# Side-chain chemistry of a minibinder against a bacterial RidA family protein

The site on this bacterial RidA family protein asks a binder to handle several kinds of chemistry at once. An extended N-terminal stretch offers nonpolar side chains and open backbone, a helix presents a face rich in asparagine, and a neighboring loop carries a glutamate. Covering such a surface means burying its nonpolar patches while finding partners for the polar groups that lose their water.

Target sequence: MKVLPYSPYILKGNILFISGQLGINENNEIVSDDATEQFKQALKNLNNILLSTGFSKEDIVKTTIFITDESYFSQINEEFSKFFDNHKPTRTTIIVKALPKSAKVEIEAIAIK

The starting binder is a helical protein of 82 residues: SAEREQFEIILTYAKGAYANKALEGKAEVEDEAFAEFLVRMFRRFEVDVPREELDELLAKFGYTLAEVKEEFARHAERVLNR

The predicted pose of the binder on its target:
């Protein structure tokens, strides 16, 4: 079995480190050319890890969002707010030159119980 | 081993993905559909295992397809009842 040099998450005690999530489907393909659709899928992929580990959205304390164009910011804010509802994790947003698989958005997170 | 650790991480990830699909009413229930779901989950992490080799891969790490399906179903049920 091929072994990747990183883990999708690491749970250390009560702290969950979540690797950057892209808007990829179960076939490892970017789901859409649209940044909003990519972000919605990236959040779903993040939630898979929460469910895998017994964490909830309310346990997320830090997020880092990478976007390839500043124009995506308002769309990202809207979907971020919908996903977290009344919870407001800390957030850094960074505009980058490029992301893996030519993605437009990526999100990583840290959760604590 | 690194191979076992990655296998267990992929299987744990797949369990969460299955639960999320169950919340949407989309979780694979029939045996072959579930097996194909696992094939896709391994491919998600660049492990290209065809369906006909899946049972052998699971057995290498001490699992049967039936055991994995039952555990995923129990986990999904717990998530749905939260």
């Amino acid at each position: 079995m091929k072994v990747l040099p990183y883990s999708p998450y690491i749970l250390k005690g009560n702290i969950l480190f979540i690797s950057g999530q892209l808007g990829i489907n179960e076939n490892n393909e970017i789901v859409s050319d649209d940044a909003t659709e990519q972000f919605k899928q990236a959040l779903k992929n993040l939630n898979n890890i929460l469910l895998s580990t017994g964490f909830s959205k309310e346990d997320i304390v830090k997020t880092t969002i990478f976007i390839t164009d500043e124009s995506y910011f308002s769309q990202i804010n809207e979907e971020f707010s919908k996903f977290f509802d009344n919870h407001k994790p800390t957030r850094t947003t960074i505009i980058v030159k490029a992301l893996p698989k030519s993605a437009k958005v990526e999100i990583e997170a840290i959760a604590i119980k | 081993s690194a191979e076992r650790e990655q296998f267990e991480i992929i299987l744990t990830y797949a369990k969460g993905a299955y639960a999320n699909k169950a919340l949407e009413g989309k979780a694979e229930v029939e045996d072959e559909a579930f097996a194909e779901f696992l094939v896709r989950m391994f491919r998600r992490f660049e492990v290209d295992v065809p369906r006909e080799e899946l049972d052998e891969l699971l057995a290498k790490f001490g699992y049967t397809l039936a055991e994995v399906k039952e555990e995923f179903a129990r986990h999904a049920e717990r998530v749905l009842n939260r």

All structures and binding effects described here are computed predictions, not measurements. Each design makes one replacement in the parent, meaning the best design up to that point, and is compared with it.

## 1. A19G

When it comes to A19G, predicted binding gets worse. Binder A19, in helix 1, only grazes target L51, as does the glycine, but binder H75 loses its hydrogen bond to the L51 backbone. Glycine favors helices less than alanine does, so the methyl group may matter more to the binder's shape than to the contact itself. The parent stays.

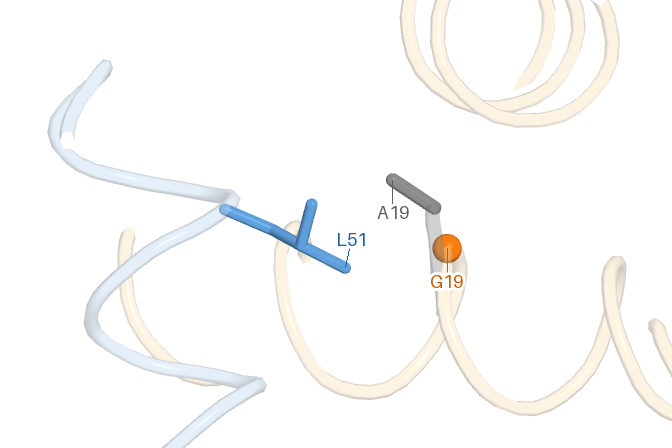
A19G beside target L51, with the old side chain in gray, the new one in orange and target residues in blue. In every panel, a dashed line is a polar contact in that particular model; the text follows the consensus of the predictions, so the two can differ.

## 2. N20Y

N20Y seems to diminish predicted affinity. Binder N20, in helix 1, hydrogen-bonds to target N48 and lies against L51. Tyrosine spreads over target K44, N47, N48 and L51 but gives up the hydrogen bond, while binder Y13 loses its contact with N48 and its backbone bond to S52. Wider coverage is apparently a poor trade for a matched pair of amides, and N20 is kept.

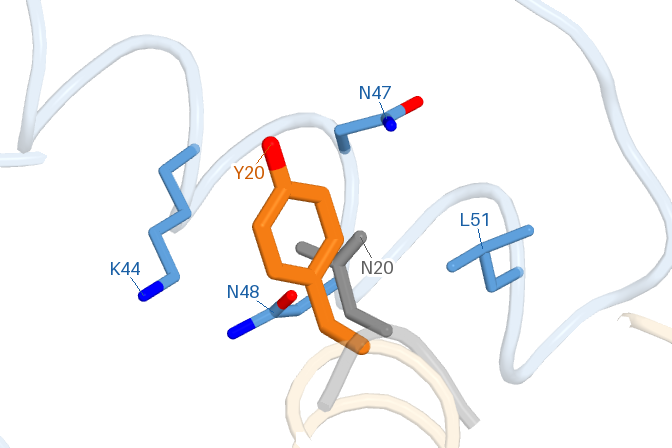
N20Y with target K44, N47, N48 and L51.

## 3. R40Y

Per the model, R40Y probably impairs recognition of the target. Binder R40, in helix 2, rests against target E26 and forms a salt bridge with it. The neutral tyrosine merely brushes target E26 and N27, and binder F37 also loses contact with E26. A new backbone hydrogen bond from binder R44 to target N28 does not appear to make up for the lost charge pair. R40 stays.

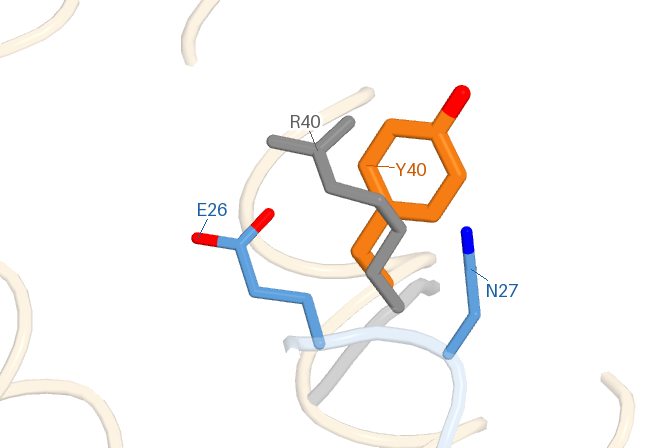
R40Y near target E26 and N27.

## 4. A17M

With A17M, computed binding gets worse. Binder A17, in helix 1, sits against target N48, whereas methionine reaches to target E26. Binder N20 gains close contact with N48, but binder Y13 loses it, and both Y13 and G16 lose their backbone bonds to target S52. The longer side chain may disturb how helix 1 sits on the target helix, so the parent keeps alanine.

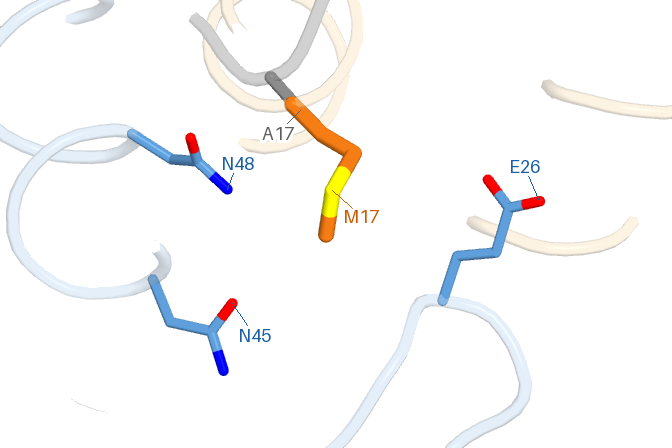
A17M with target E26, N45 and N48.

## 5. Y13Q

Y13Q seems to diminish predicted affinity sharply. Binder Y13, in helix 1, lies on target N48 and I49, with a backbone hydrogen bond to S52. Glutamine still touches I49 and picks up target P8 and Y9, but loses N48 and the S52 bond. Binder M41 also comes away from target E26. A flexible amide is probably a poor substitute for a broad ring on this partly nonpolar patch. Y13 is retained.

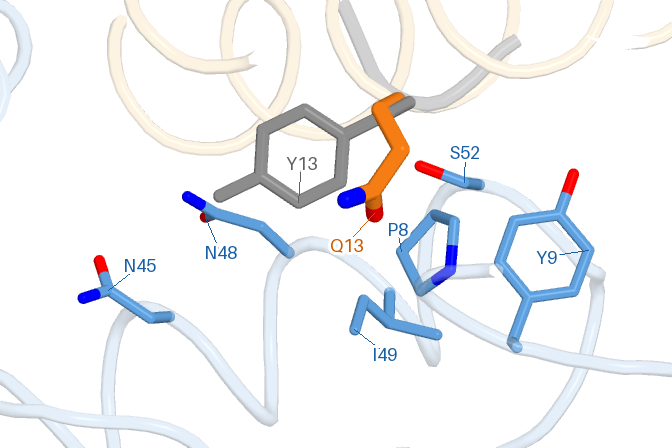
Y13Q among target P8, Y9, N45, N48, I49 and S52.

## 6. I9M

Per the model, I9M probably enhances recognition of the target. Both isoleucine and methionine contact target P8 from helix 1. The gains lie elsewhere, as binder N20 adds a hydrogen bond to target N47 and binder F45 meets target L4. An unbranched, flexible side chain may let the binder settle more comfortably, though the local contact alone does not explain the result. This design becomes the parent.

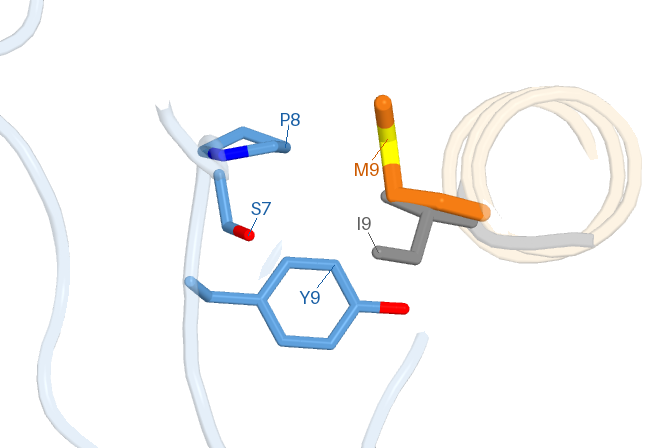
I9M beside target S7, P8 and Y9.

## 7. R44F

As for R44F, predicted binding gets better. Binder R44, in helix 2, touches target I24 without forming a salt bridge. Phenylalanine keeps that contact and extends to target N25 and N45, suggesting that this spot suits a flat, nonpolar ring better than an unpaired charge. Binder R43 gains contact with target N27, while binder F7 and E46 draw back from target M1 and L4, respectively. R44F joins I9M in the parent.

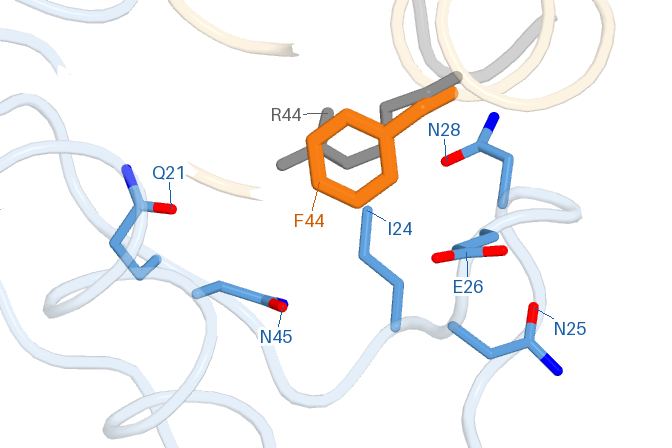
R44F with target Q21, I24, N25, E26, N28 and N45.

## 8. T12H

T12H seems to leave predicted affinity about intact. Binder T12, in helix 1, touches target S52 and bonds to it through its own backbone. Histidine hydrogen-bonds to target Y9 and the S52 backbone, and contacts S52 and T53. Meanwhile, binder Y13 and G16 lose their backbone bonds to S52. The gains and losses may roughly cancel, and the parent is unchanged.

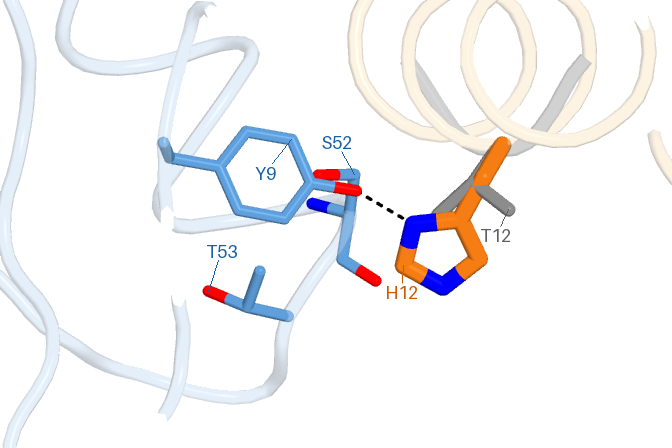
T12H with target Y9, S52 and T53.

## 9. G16V

Per the model, G16V probably impairs recognition of the target. Binder G16, in helix 1, comes close enough for a backbone hydrogen bond to target S52. Valine contacts target N48, L51 and S52, but that bond disappears along with those from binder T12 and Y13. Other contacts shift, with binder M9 reaching target Y9 and binder E3 replacing Q6 against target V3. The branched side chain plausibly wedges the helices apart, and glycine stays.

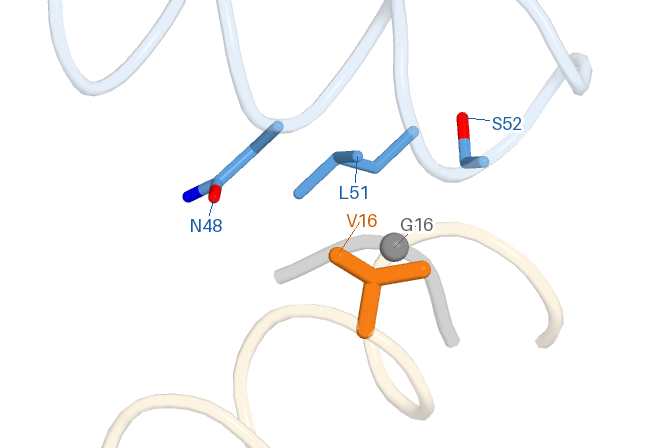
G16V facing target N48, L51 and S52.

## 10. F37K

When it comes to F37K, computed binding gets far worse. Binder F37, in helix 2, lies against target E26. Lysine keeps that contact and adds a salt bridge, and the like-charge approach of binder E28 to E26 disappears. However, binder K21 loses its own bridge to E26, and binder R43 loses close contact with target N27. The new charge may simply displace an existing partner, at the cost of a ring that could support the binder's fold. F37 is kept.

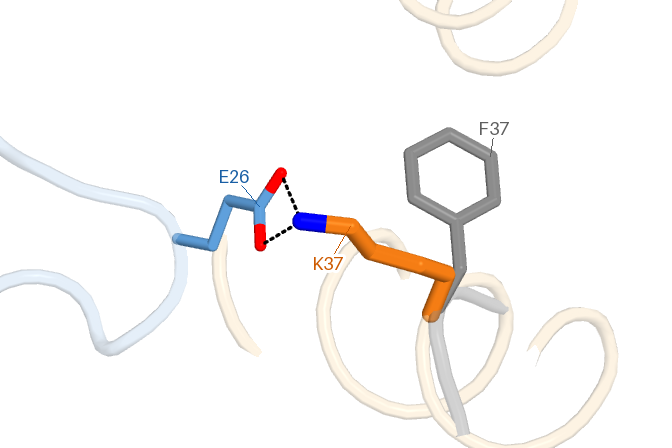
F37K beside target E26.

## 11. N20Y

On the parent carrying I9M/R44F, N20Y seems to diminish predicted affinity greatly. Binder N20 now hydrogen-bonds to target N47, N48 and the K44 backbone. Tyrosine touches target K44, N48 and L51 but makes none of those bonds. Binder Y13 also loses a hydrogen bond to N48, binder A17 its contact with N48, and binder G16 its bond to S52. The penalty probably exceeds that of design 2 because there is a richer network to break, and new contacts near the target's N-terminus do not offset it. N20 stays.

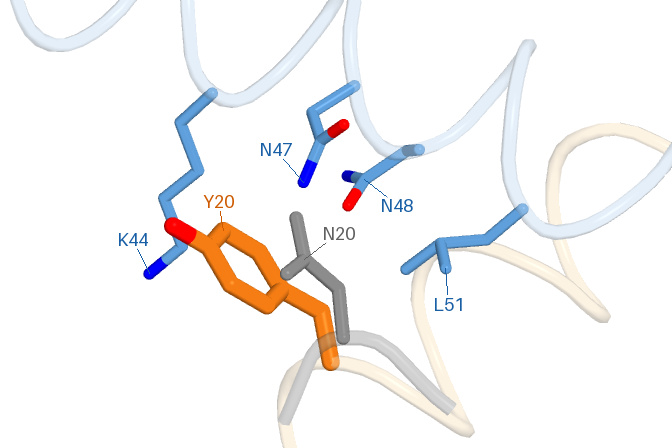
N20Y with target K44, N47, N48 and L51.

## 12. T12N

Per the model, T12N probably enhances recognition of the target. Asparagine keeps threonine's contact with target S52 and hydrogen-bonds to target Y9 and the S52 backbone, while binder Y13 and G16 lose their backbone bonds to S52. Histidine makes the same exchange in design 8 without benefit, so these bonds alone cannot explain the gain. The smaller amide may form them with less crowding. T12N is carried forward.

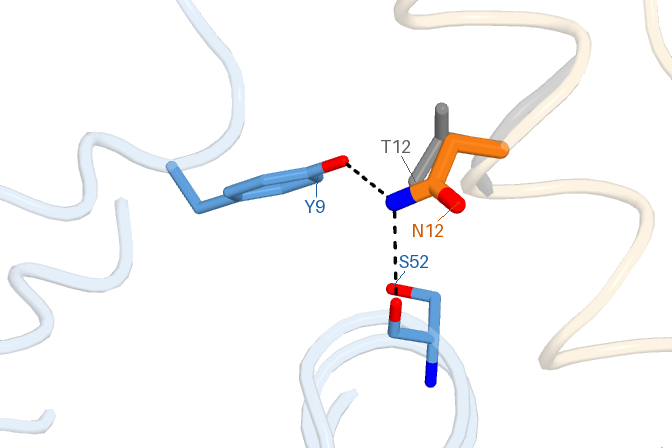
T12N with target Y9 and S52.

## 13. F7I

With F7I, predicted binding stays about where it was. Binder F7, in helix 1, only skims target M1 in this parent. Isoleucine makes firmer contact, but covering a terminal residue that is likely to be mobile may be worth little. The parent keeps F7.

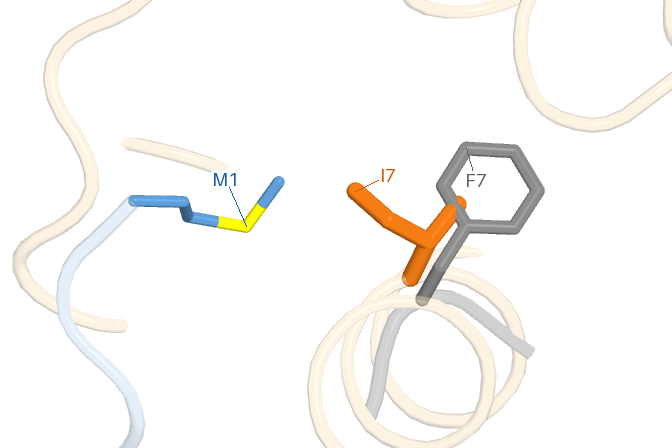
F7I beside target M1.

## 14. F45W

F45W seems to diminish predicted affinity. Binder F45, in helix 2, rests on target P8, a favorable pairing of aromatic ring and proline. Tryptophan makes the same contact and gains no other. The contacts do not account for the decline, though the larger ring may fit the space less well. F45 stays.

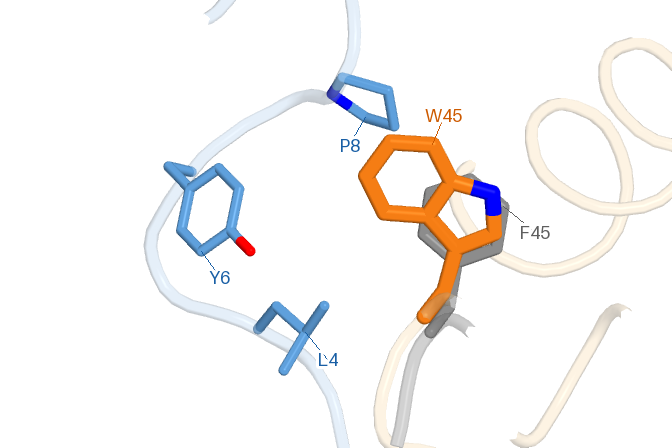
F45W near target L4, Y6 and P8.

## 15. R40Y

Per the model, R40Y probably impairs recognition on the I9M/T12N/R44F parent as well. Tyrosine now lies properly against target E26, yet the salt bridge is gone and binder F37 again loses contact with that glutamate. Together with design 3, this suggests that touching E26 is no substitute for pairing with its charge here. R40 is retained.

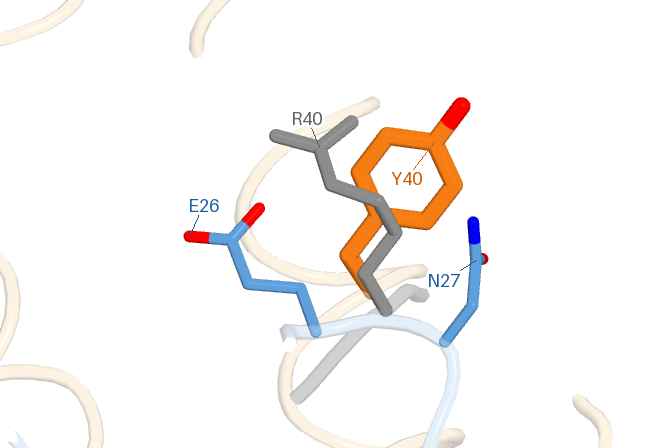
R40Y near target E26 and N27.

## 16. K21Y

As for K21Y, computed binding gets worse. Binder K21, in helix 1, forms a salt bridge with target E26. Tyrosine offers a hydrogen bond and close contact instead, and binder E28 no longer sits near the like charge of E26. Even with that relief, a neutral donor appears to serve the carboxylate less well than lysine. K21 stays.

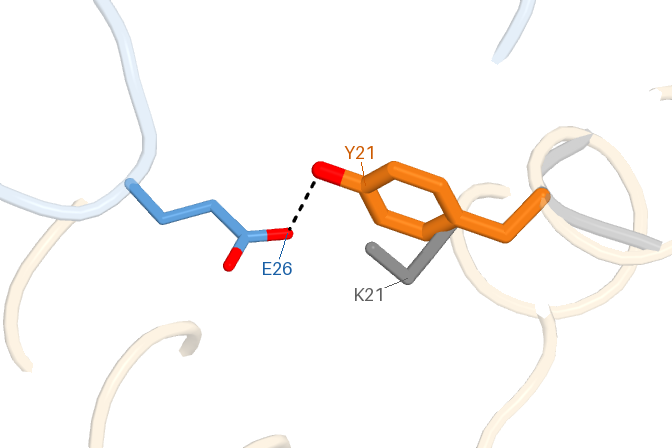
K21Y beside target E26.

## 17. R43T

R43T seems to leave predicted affinity essentially intact. Binder R43, in helix 2, touches target N27 and hydrogen-bonds to it. Threonine keeps the contact without the bond, while binder E46 gains a hydrogen bond to target N28. One polar link to this loop may be about as good as another. The parent is unchanged.

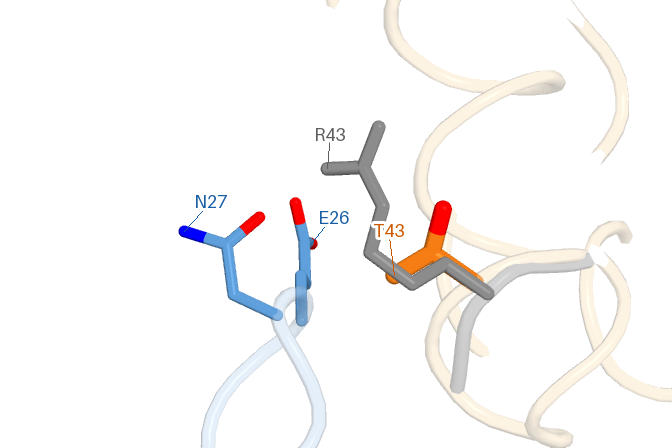
R43T near target E26 and N27.

## 18. E24D

Per the model, E24D probably leaves recognition of the target intact. Binder E24, in helix 1, forms a salt bridge with target K44, and the shorter aspartate preserves it. The flexible lysine can presumably reach either carboxylate. The parent keeps E24.

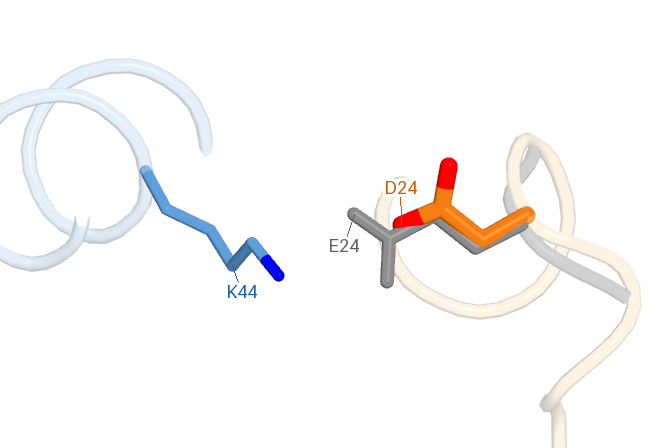
E24D with target K44.

## What the predictions favor

The best design is design 12, which carries I9M/T12N/R44F. It is predicted to bind far better than the starting binder, and its interface is modelled with confidence.

Its sequence: SAEREQFEMILNYAKGAYANKALEGKAEVEDEAFAEFLVRMFRFFEVDVPREELDELLAKFGYTLAEVKEEFARHAERVLNR

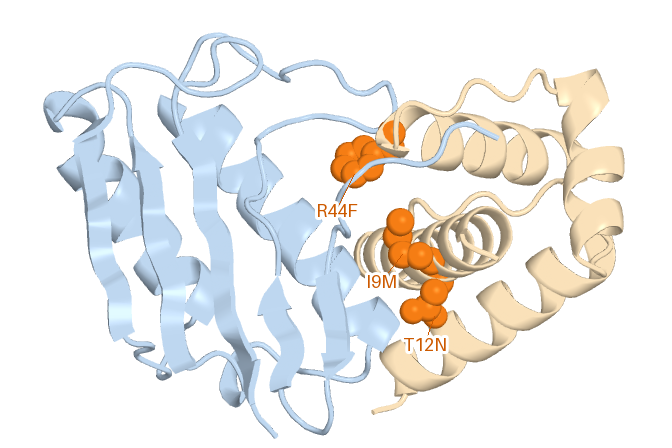
The whole final complex, with the target in pale blue, the binder in pale orange and the side chains that differ from the start as orange spheres.

Along the target helix, the predictions favor a close fit with well-placed hydrogen bonds. Binder Y13 covers target N48 and I49, binder N20 bonds to N47, N48 and the K44 backbone, and binder N12 links target Y9 with S52. Between them, binder G16 and A17 do better small, and alanine is preferred to glycine at binder position 19. Either acidic residue serves at binder position 24, opposite target K44.

Around target E26, the favored arrangement is a positive charge at each of binder positions 21 and 40, with phenylalanine at 37. Nonpolar side chains suit the patches nearby, with binder F44 against target I24, N25 and N45, and binder M9 and F45 against target P8. Binder positions 7 and 43 tolerate the alternatives tried.

The predictions argue against added bulk at binder positions 16, 17, 20 and 45, against exchanging the rings at 13 and 37 for flexible polar side chains, and against trading either salt bridge to target E26 for tyrosine. A new contact is of little value when it displaces a well-matched one next door.